# Tuning an antibody Fv against a bacterial DUF2452 protein

The starting design was an antibody Fv set against a bacterial DUF2452 domain-containing protein, with heavy-chain CDR-H3 in the middle of the interface and other loops from both chains around it.

Target: MEEQTNMQLDQIKQQIELLARQAQEIRKRRELSMMIYEAKLSFQPVIGQTYHLYQKRDDSYMVSLISPKEWGGSGPFKQYISSVKLLADHTWVEIGE

Starting design: VH: EVQLQQSGAELVKPGASVKLSCKASGYSFEDAVMHWVKQRPGRGLEWIGRIIPVDGNTKYNLKFKSKATLTVDKPSSTAYMQLSSLTSEDSAVYYCARLDPDNILSFKYWGQGTTLTVSS VL: QAVVTQESALTTSPGETVTLTCRSSTGAITNRQYANWVQEKPRHLFTGLIGGTINRVPGVPARFSGSLIGNKAALTITGAQTEDEAIYFCALYYNGRFVFGGGTKLTVL

The predicted pose of the binder on its target:
């Protein structure tokens, strides 16, 4: 009786932790999408293409095809923010460099 | 309007050095990357290298690594290319071109070119 | 180092569709080479047309398009006009460096 109840509580705890991680991922994707929107893209990005999000020295955002590794330094930017990919549902996901 | 104004034609002797300039206007000089390109008749274009004005970081075509030195002067929004130990093979038209680091990654804007003649 | 090869010359007529190609000695061209297309008109007038393989520079006429065809990068002019007579260069990106092709002279008769 008490052992079964503890196992059920552990399963609920694991589900709560999973949902919390999923909520964090959704918030991160929303924040990235807002930064990309503010970047004033010169044309429409390609679904499935990897881009790199930067902050310029005037604190505005820019999206570039060139990765931080390929610049060999800071590039023309103040800060590298993240590498991102446009998904088919027109949302942005963070990807590993 | 974005403009890249290059220095005038040069006539120099073999063995000398020359410093070519490219003055940028109409944009923030630190927001883009400056590239240099060589054109000889019948030989198409050769990429020489590029410089990032923000920090002076350079990359060179290996063919030009000991020939060309790229620098910038941020206050004047001017890029420079020095060519050393000149030979007749260095006679060409040299261009500066702005690379936009955005999602297009394009060479939209070019200078008018500087003709270099190396003759004995 | 990569060698980039283009047709030396092509001839077309006004209203026709013409495709210029760009090939790399290192293998198939992918979106990672960020193919650029640049137009040279008389008196060293250079203008960028395409960057990032497919991306038309703002202000460039819609008849110009970039693509990948097989192992090559391509510039297609749909409905060529007499003012399109020019030399067209492609440039390919390799780890922070660009390599230009020899250029294609397009004649429009």
């Amino acid at each position: 009786m008490e052992e079964q109840t503890n196992m059920q509580l552990d399963q609920i705890k694991q589900q709560i932790e999973l949902l919390a991680r999923q909520a964090q991922e959704i918030r991160k994707r929303r924040e990235l999408s807002m930064m990309i929107y503010e970047a004033k893209l010169s044309f429409q990005p390609v679904i499935g293409q990897t881009y790199h999000l930067y902050q310029k020295r005037d604190d505005s955002y820019m999206v570039s095809l060139i990765s931080p590794k390929e610049w060999g330094g800071s590039g023309p930017f103040k800060q590298y923010i993240s590498s991102v990919k446009l998904l088919a549902d027109h949302t942005w996901v963070e990807i590993g460099e | 309007e974005v403009q890249l104004q290059q220095s005038g034609a040069e006539l120099v002797k073999p063995g000398a050095s020359v410093k070519l300039s490219c003055k940028a206007s109409g944009y923030s000089f630190e927001d883009a990357v400056m590239h240099w390109v060589k054109q000889r008749p019948g030989r198409g274009l050769e990429w020489i290298g590029r410089i990032i004005p923000v920090d002076g970081n350079t990359k060179y075509n290996l063919k030009f690594k000991s020939k060309a030195t790229l620098t910038v002067d941020k206050p004047s929004s001017t890029a420079y290319m020095q060519l050393s130990s000149l030979t007749s093979e260095d006679s060409a038209v040299y261009y500066c071109a702005r690379l936009d680091p955005d999602n297009i990654l394009s060479f939209k804007y070019w200078g008018q070119g500087t003709t270099l003649t190396v003759s004995s | 180092q990569a060698v980039v090869t283009q047709e030396s010359a092509l001839t077309t007529s006004p209203g026709e569709t013409v495709t210029l190609t760009c090939r790399s000695s290192t293998g198939a061209i992918t979106n990672r080479q960020y193919a650029n297309w640049v137009q040279e008109k008389p008196r060293h007038l250079f203008t960028g047309l395409i960057g990032g393989t497919i991306n038309r520079v703002p202000g460039v006429p819609a008849r110009f398009s970039g693509s990948l065809i097989g192992n090559k990068a391509a510039l297609t002019i749909t409905g060529a006009q007499t003012e399109d007579e020019a030399i067209y260069f492609c440039a390919l990106y390799y780890n922070g460096r660009f390599v230009f092709g020899g250029g294609t002279k397009l004649t429009v008769l």

Residues are numbered sequentially along each chain, not by an antibody scheme. All structures and binding outcomes here were computed, and none was measured.

CDR-H3 ran along the target's Val63 to Ile66 and reached Ser42 and Phe43. Heavy-chain Val33, Ile52, Val54 and Pro101 covered a patch around the target's Trp71 and Pro76. Salt bridges joined heavy-chain Asp31 to the target's Lys56, and light-chain Arg32 to its Glu70.

Each mutant was built on and compared with the reference, the best design so far, which changed only when a mutant ranked higher.

## Heavy-chain Ile52Leu/Pro101Asn/Leu105Phe with light-chain Tyr34Val

This mutant ranked about level with the starting design. Heavy-chain Leu52 and Asn101 made less contact with the target's Trp71 and Pro76, and light-chain Val34 lost a hydrogen bond to the target's Leu65 backbone. The larger heavy-chain Phe105 spread across the target's Met62, Ser64, Ile66 and Trp71, perhaps offsetting those losses.

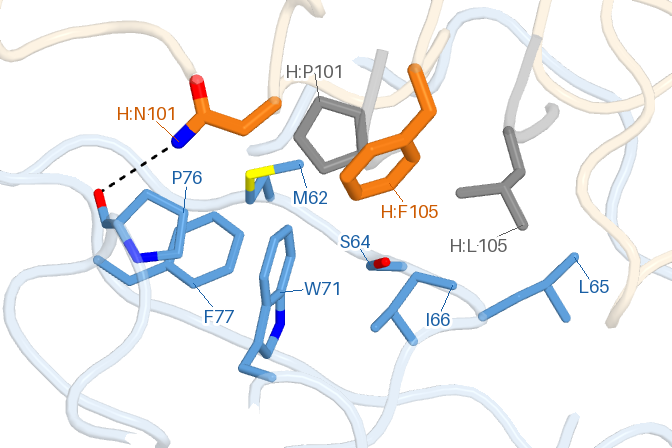
Heavy-chain Pro101Asn/Leu105Phe near the target's Met62, Ile66 and Trp71, with old side chains gray, new ones orange and target residues blue. The close-ups each come from a single predicted structure, whose polar contacts are dashed; some don't hold up in repeat predictions, and the text doesn't count them.

## Heavy-chain Asp31Trp

Asp31Trp was predicted to weaken binding sharply. In CDR-H1, the aspartate had paired with the target's Lys56. Tryptophan removes that charge and adds considerable bulk, and either could have mattered, but the mutant could not be placed reliably enough to tell.

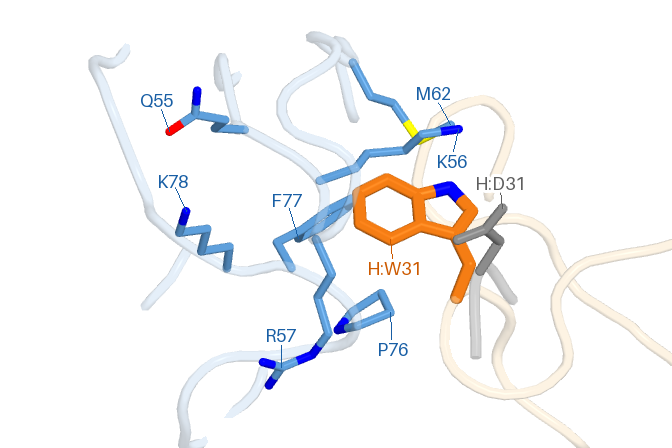
Heavy-chain Asp31Trp, laid onto the earlier design's pose, near the target's Lys56, Arg57 and Pro76.

## Heavy-chain Ile52Val/Asp55Tyr/Ile104Ser with light-chain Tyr93Trp

Predicted binding hardly moved. Heavy-chain Val52 retained only the target's Pro76, and heavy-chain Ser104 let go of its Ser42 and Phe43. In return, heavy-chain Tyr55 reached the target's Arg57, Ser74 and Phe77. Light-chain Trp93 lay against the target's Ile66 and Trp71 and hydrogen-bonded to the Glu70 backbone. The new aromatic contacts may have balanced what the smaller side chains gave up.

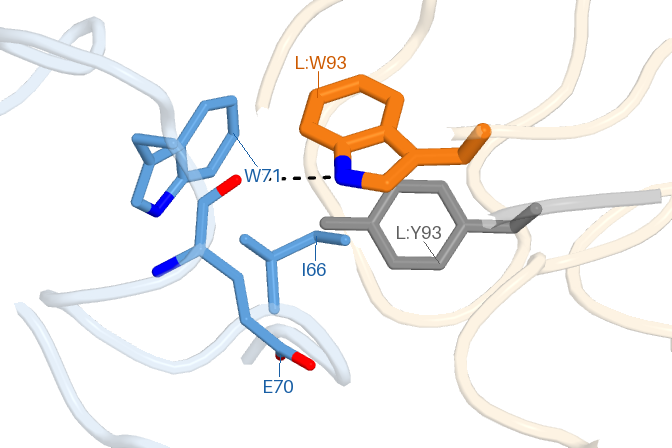
Light-chain Tyr93Trp beside the target's Ile66, Glu70 and Trp71.

## Heavy-chain Glu30Ile

Glu30Ile left the ranking essentially unchanged. Both side chains only grazed the target's Arg57 and Pro76, so this CDR-H1 position apparently contributed little in that pose.

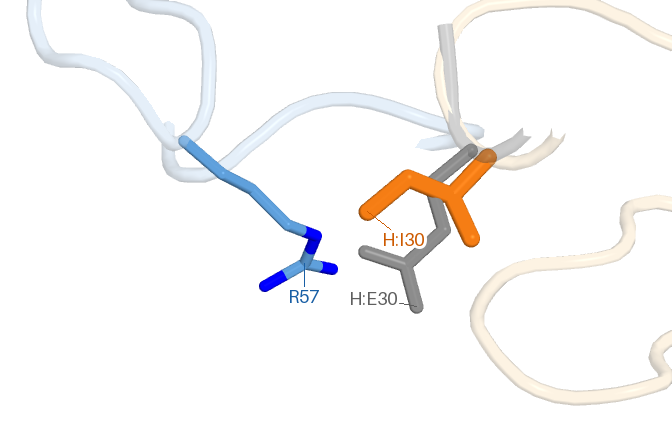
Heavy-chain Glu30Ile near the target's Arg57.

## Heavy-chain Arg50Trp/Lys59Met

These CDR-H2 replacements brought no clear predicted gain or loss. Trp50 settled against the target's Trp71, which arginine had only brushed, and heavy-chain Asn57 gained a hydrogen bond to that residue's backbone. Met59, lacking lysine's amine, lost the bond to the target's Glu70 backbone. It looked like an even trade.

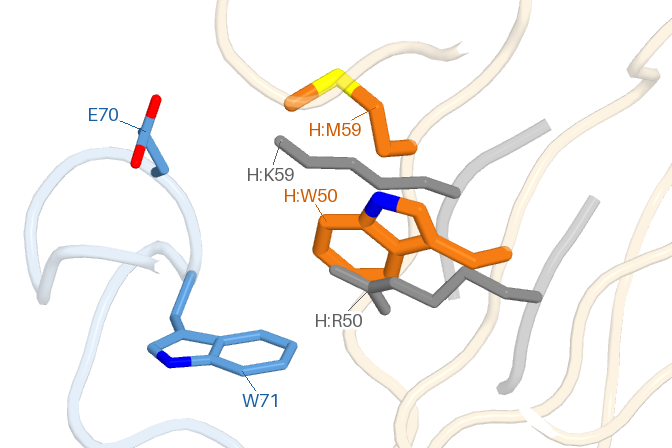
Heavy-chain Arg50Trp/Lys59Met beside the target's Glu70 and Trp71.

## Light-chain Tyr34Ser

The Tyr34Ser mutant was expected to bind about as well as the reference. The CDR-L1 tyrosine had covered the target's Leu65 and Ile66 and hydrogen-bonded to the Leu65 backbone, whereas serine scarcely reached Leu65. Despite its contacts, the ring seemed dispensable.

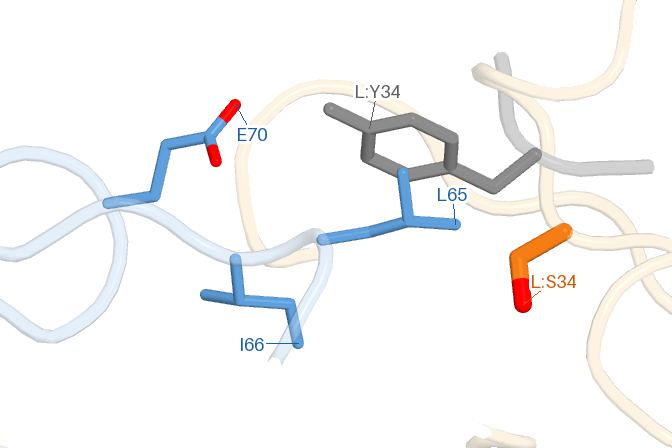
Light-chain Tyr34Ser near the target's Leu65, Ile66 and Glu70.

## Light-chain Asn55Asp/Tyr93Val

This pair produced a large predicted loss. Asn55 in CDR-L2 had rested against the target's Phe43, while Tyr93 in CDR-L3 had touched its Ile66 and hydrogen-bonded to its Glu70. Aspartate puts a charge beside a nonpolar ring, and valine cannot make the tyrosine's bond. With no trustworthy pose, neither could be singled out.

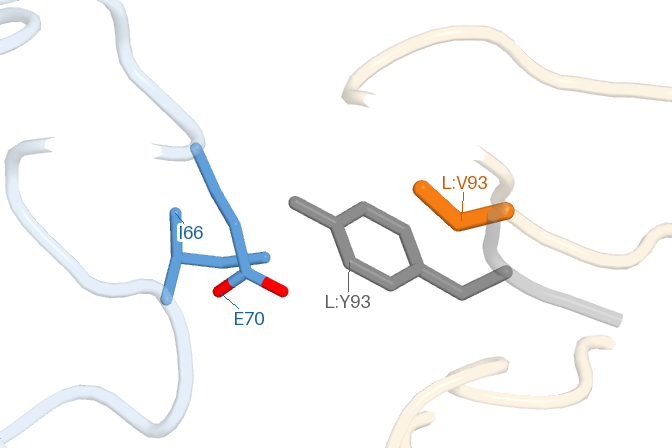
Light-chain Tyr93Val beside the target's Ile66 and Glu70.

## Heavy-chain Asp55Thr with light-chain Tyr34Arg

The mutant ranked alongside the reference. Heavy-chain Thr55 stayed at the fringe, as the aspartate had. Light-chain Arg34 kept the hydrogen bond to the target's Leu65 backbone and exchanged contact with Ile66 for a salt bridge to Glu70. The added charge pair brought no evident net benefit.

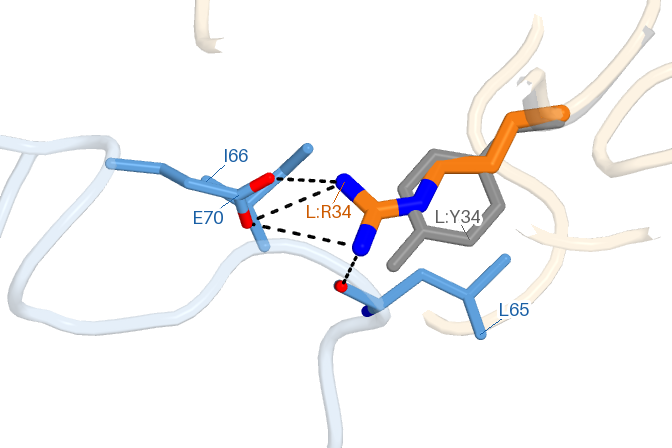
Light-chain Tyr34Arg beside the target's Leu65, Ile66 and Glu70.

## Heavy-chain Asp55Trp/Lys59Pro/Asp102Phe with light-chain Tyr93Ile

This combination was expected to be a weaker binder. It removed the side chains that had hydrogen-bonded to the target's Ser42 (heavy-chain Asp102) and Glu70 (heavy-chain Lys59 and light-chain Tyr93). Proline might also have strained CDR-H2, but the pose was too uncertain to confirm any cause.

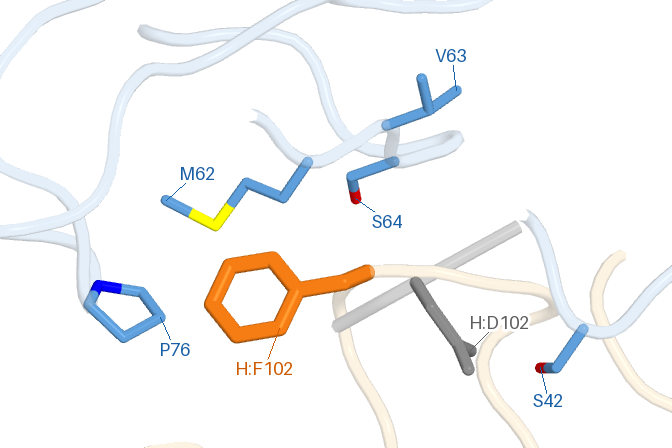
Heavy-chain Asp102Phe near the target's Ser42, Met62 and Ser64.

## Heavy-chain Asp31Asn/Ile104Gln with light-chain Gly52Asn/Gly96Asn

Together, these replacements ranked lower. Heavy-chain Asn31 lacked the charge that had paired with the target's Lys56, and heavy-chain Gln104 brought a polar group to the position facing its Phe43. The light-chain glycines had sat near the target's Leu65 and Glu70, where added side chains might crowd. No dependable pose emerged to separate these possibilities.

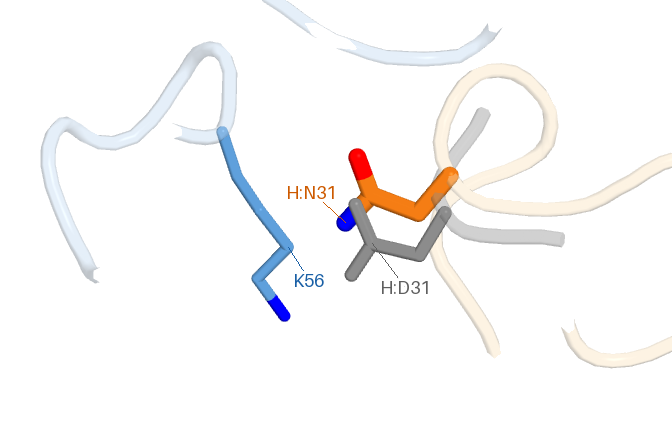
Heavy-chain Asp31Asn near the target's Lys56.

## Heavy-chain Arg50Met/Asp102Phe

The pair was predicted to weaken binding, and its placement was uncertain. Arg50 had only skimmed the target's Trp71, while Asp102 had hydrogen-bonded to its Ser42. Both mutants carrying Asp102Phe ranked lower, which suggested that a large nonpolar ring fits badly there, although it was never tested alone.

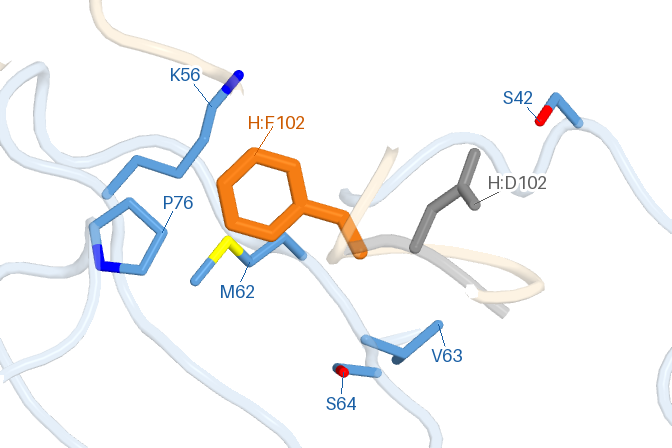
Heavy-chain Asp102Phe among the target's Ser42, Lys56, Met62 and Ser64.

## Light-chain Arg32Lys

Arg32Lys made little difference to predicted binding. Lysine kept the positive charge but lost the salt bridge to the target's Glu70 and found no other lasting contact. That bridge did not appear essential in this design.

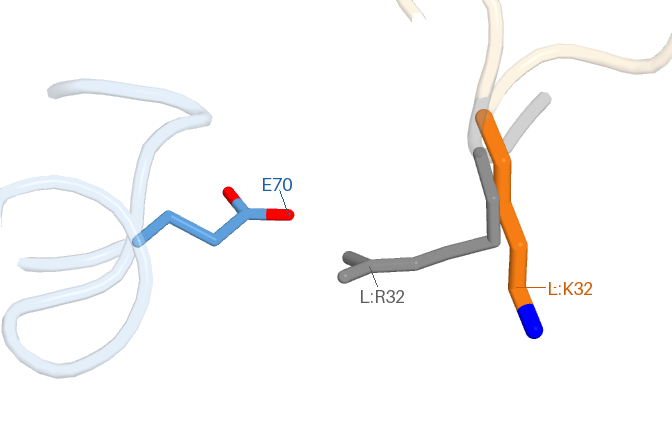
Light-chain Arg32Lys near the target's Glu70.

## Heavy-chain Asn103Ser

Asn103Ser was predicted to strengthen binding and became the reference. Like asparagine, this CDR-H3 serine touched the target's Phe43 and Tyr51 and paired backbone to backbone with Val63. Its side-chain hydrogen bond, however, went to the Val63 backbone instead of the Phe43 backbone. A shorter residue may have let the loop sit more comfortably along that strand.

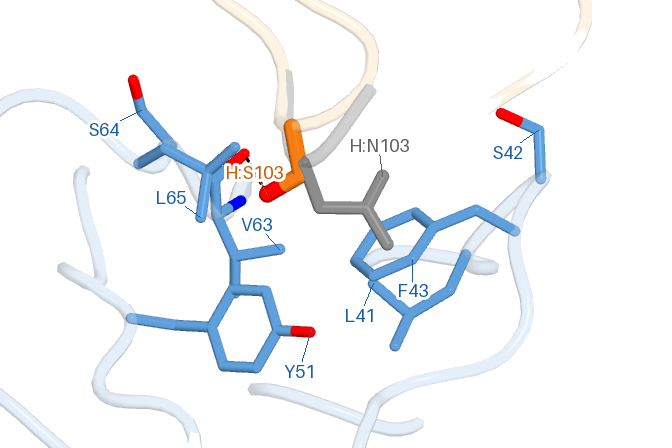
Heavy-chain Asn103Ser among the target's Phe43, Tyr51 and Val63.

## Heavy-chain Ser103Gly with light-chain Tyr93Val

This mutant ranked higher and took over as the reference. Heavy-chain Gly103 kept only the backbone bond to the target's Val63, but neighboring Asp102 gained a backbone bond to the target's Leu65, and heavy-chain Ile104 regained contact with its Phe43. Glycine's small size and flexibility plausibly allowed this closer pairing.

Light-chain Val93 lost the hydrogen bond to the target's Glu70, while light-chain Tyr34 picked one up. Neither replacement was isolated, but the result showed that Tyr93Val, also part of an earlier large loss, could be tolerated.

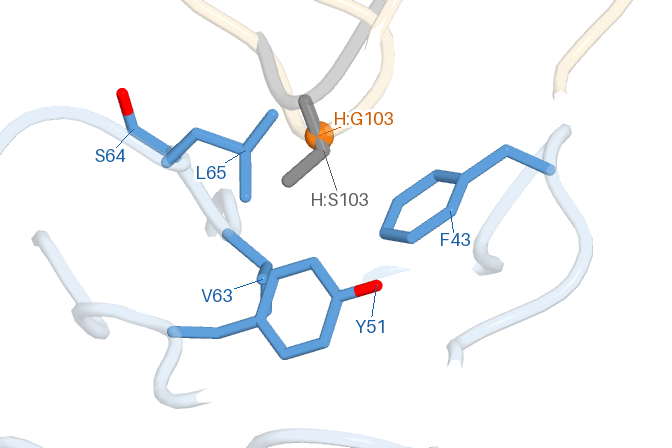
Heavy-chain Ser103Gly near the target's Phe43, Tyr51, Val63 and Leu65.

## Heavy-chain Ile104Ser

On its own, Ile104Ser gave a predicted loss. Serine made only glancing contact with the target's Phe43, where isoleucine had sat snugly. Heavy-chain Asp102 recovered its hydrogen bond to the target's Ser42 but lost the backbone bond to Leu65, and heavy-chain Leu105 also left that residue. In this setting, isoleucine seemed to help seat the loop.

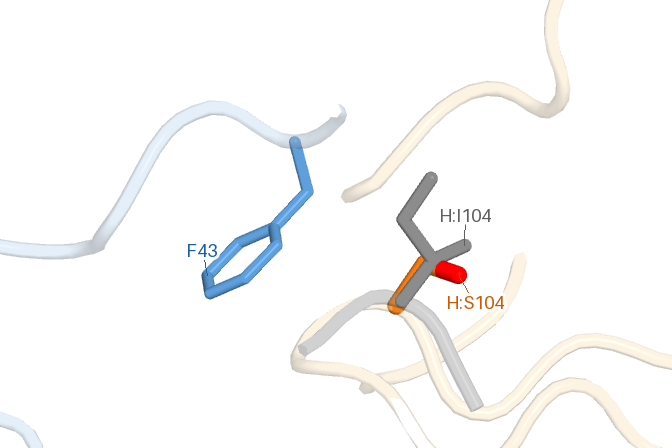
Heavy-chain Ile104Ser beside the target's Phe43.

## Heavy-chain Ile104Ser with light-chain Tyr34Ala/Asn55Ser/Val93Tyr

This mutant was expected to be a stronger binder, and all its replacements were carried forward. The restored light-chain Tyr93 again touched the target's Ile66 and hydrogen-bonded to its Glu70, while light-chain Ala34 gave up nearly all of its predecessor's contacts. Light-chain Ser55 preserved the asparagine's contact with the target's Phe43 and its bond to the Gln44 backbone.

This time heavy-chain Ser104 stayed against the target's Phe43, and heavy-chain Asp102 reached both that ring and Ser42. Smaller side chains may have allowed a closer fit, though no single replacement could be credited. The effect of Ile104Ser evidently depended on its surroundings.

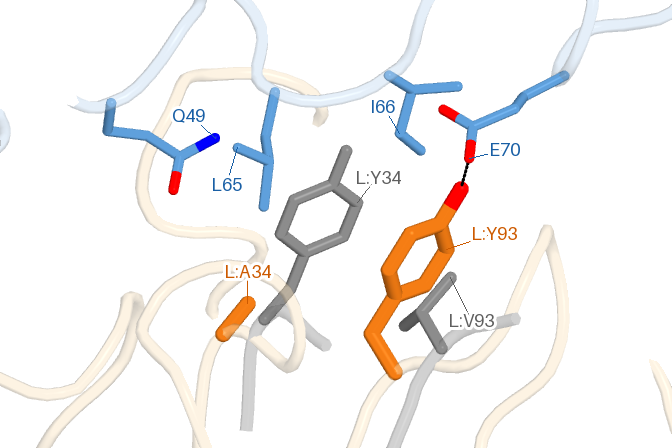
Light-chain Tyr34Ala/Val93Tyr near the target's Gln49, Leu65, Ile66 and Glu70.

## Heavy-chain Glu30Tyr/Asp31Gly/Ser104Asp with light-chain Arg32Leu

The mutant ranked far lower and had no reliable pose. By this stage heavy-chain Glu30 formed a salt bridge with the target's Arg57, while heavy-chain Asp31 only brushed its Lys56. Light-chain Arg32 bonded to the target's Glu70 and Leu65 backbone. Removing those charged groups while placing heavy-chain Asp104 beside the target's Phe43 offered several possible causes.

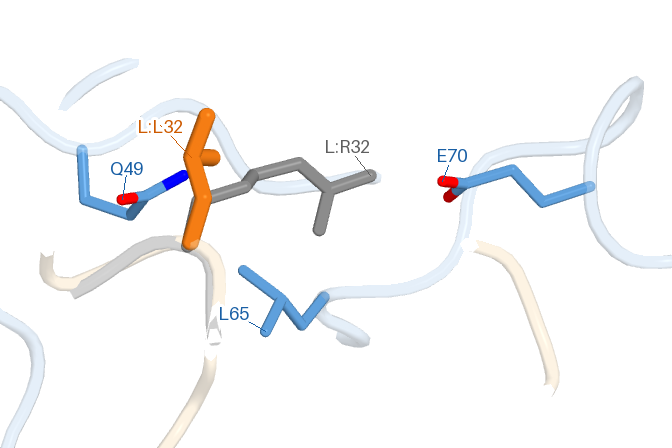
Light-chain Arg32Leu, laid onto the earlier design's pose, near the target's Gln49, Leu65 and Glu70.

## Heavy-chain Pro101Tyr with light-chain Ala34Met

A large predicted loss followed these replacements. Light-chain Met34 gained contact with the target's Leu65 and Ile66. Heavy-chain Tyr101 also reached Ile66, but lost proline's contact with the target's Pro76 and its backbone hydrogen bond to Ser64. The bonds from heavy-chain Asp102 and Lys59 to the target's Leu65 and Glu70 backbones vanished too. Since asparagine at position 101 had been tolerated in another combination, added bulk displacing CDR-H3 seemed a likelier explanation than losing proline itself.

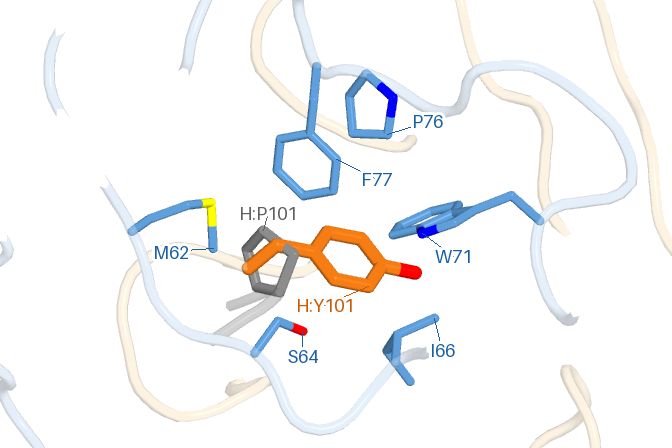
Heavy-chain Pro101Tyr among the target's Ser64, Ile66, Trp71, Pro76 and Phe77.

## What this target wants from a binder

The best design carried heavy-chain Asn103Gly/Ile104Ser and light-chain Tyr34Ala/Asn55Ser. It ranked far above the start, with moderate confidence in its predicted interface.

Final design: VH: EVQLQQSGAELVKPGASVKLSCKASGYSFEDAVMHWVKQRPGRGLEWIGRIIPVDGNTKYNLKFKSKATLTVDKPSSTAYMQLSSLTSEDSAVYYCARLDPDGSLSFKYWGQGTTLTVSS VL: QAVVTQESALTTSPGETVTLTCRSSTGAITNRQAANWVQEKPRHLFTGLIGGTISRVPGVPARFSGSLIGNKAALTITGAQTEDEAIYFCALYYNGRFVFGGGTKLTVL

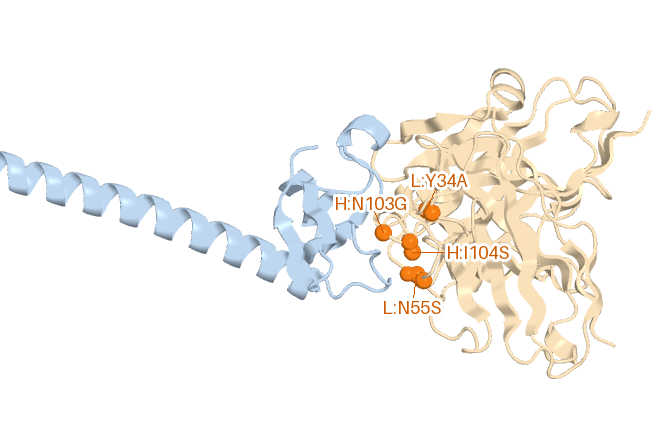
The final complex, with the target pale blue, the binder pale orange and side chains that differ from the start shown as orange spheres.

The predictions favored a CDR-H3 that pairs its backbone with the target's Val63 to Leu65. That meant a compact heavy-chain Pro101, a polar Asp102 reaching the target's Ser42, and a very small residue at position 103. Heavy-chain position 104 faced the target's Phe43, where serine did well only alongside the light-chain replacements.

Around that core, the favored design used nonpolar heavy-chain Val33, Ile52 and Val54 on the target's Trp71 and Pro76 patch, and Leu105 on its Leu65 and Ile66. Light-chain Tyr93 and Arg32 and heavy-chain Lys59 supplied polar partners for the target's Glu70, though each could be replaced in some setting. Light-chain position 34 needed no large side chain, and a small, neutral one served at light-chain position 55.

The predictions argued against replacing heavy-chain Asp31, since every mutant that did so ranked lower. More tentatively, because the evidence came only from combinations, they disfavored aromatic rings at heavy-chain positions 101 and 102, and new negative charges facing the target's Phe43.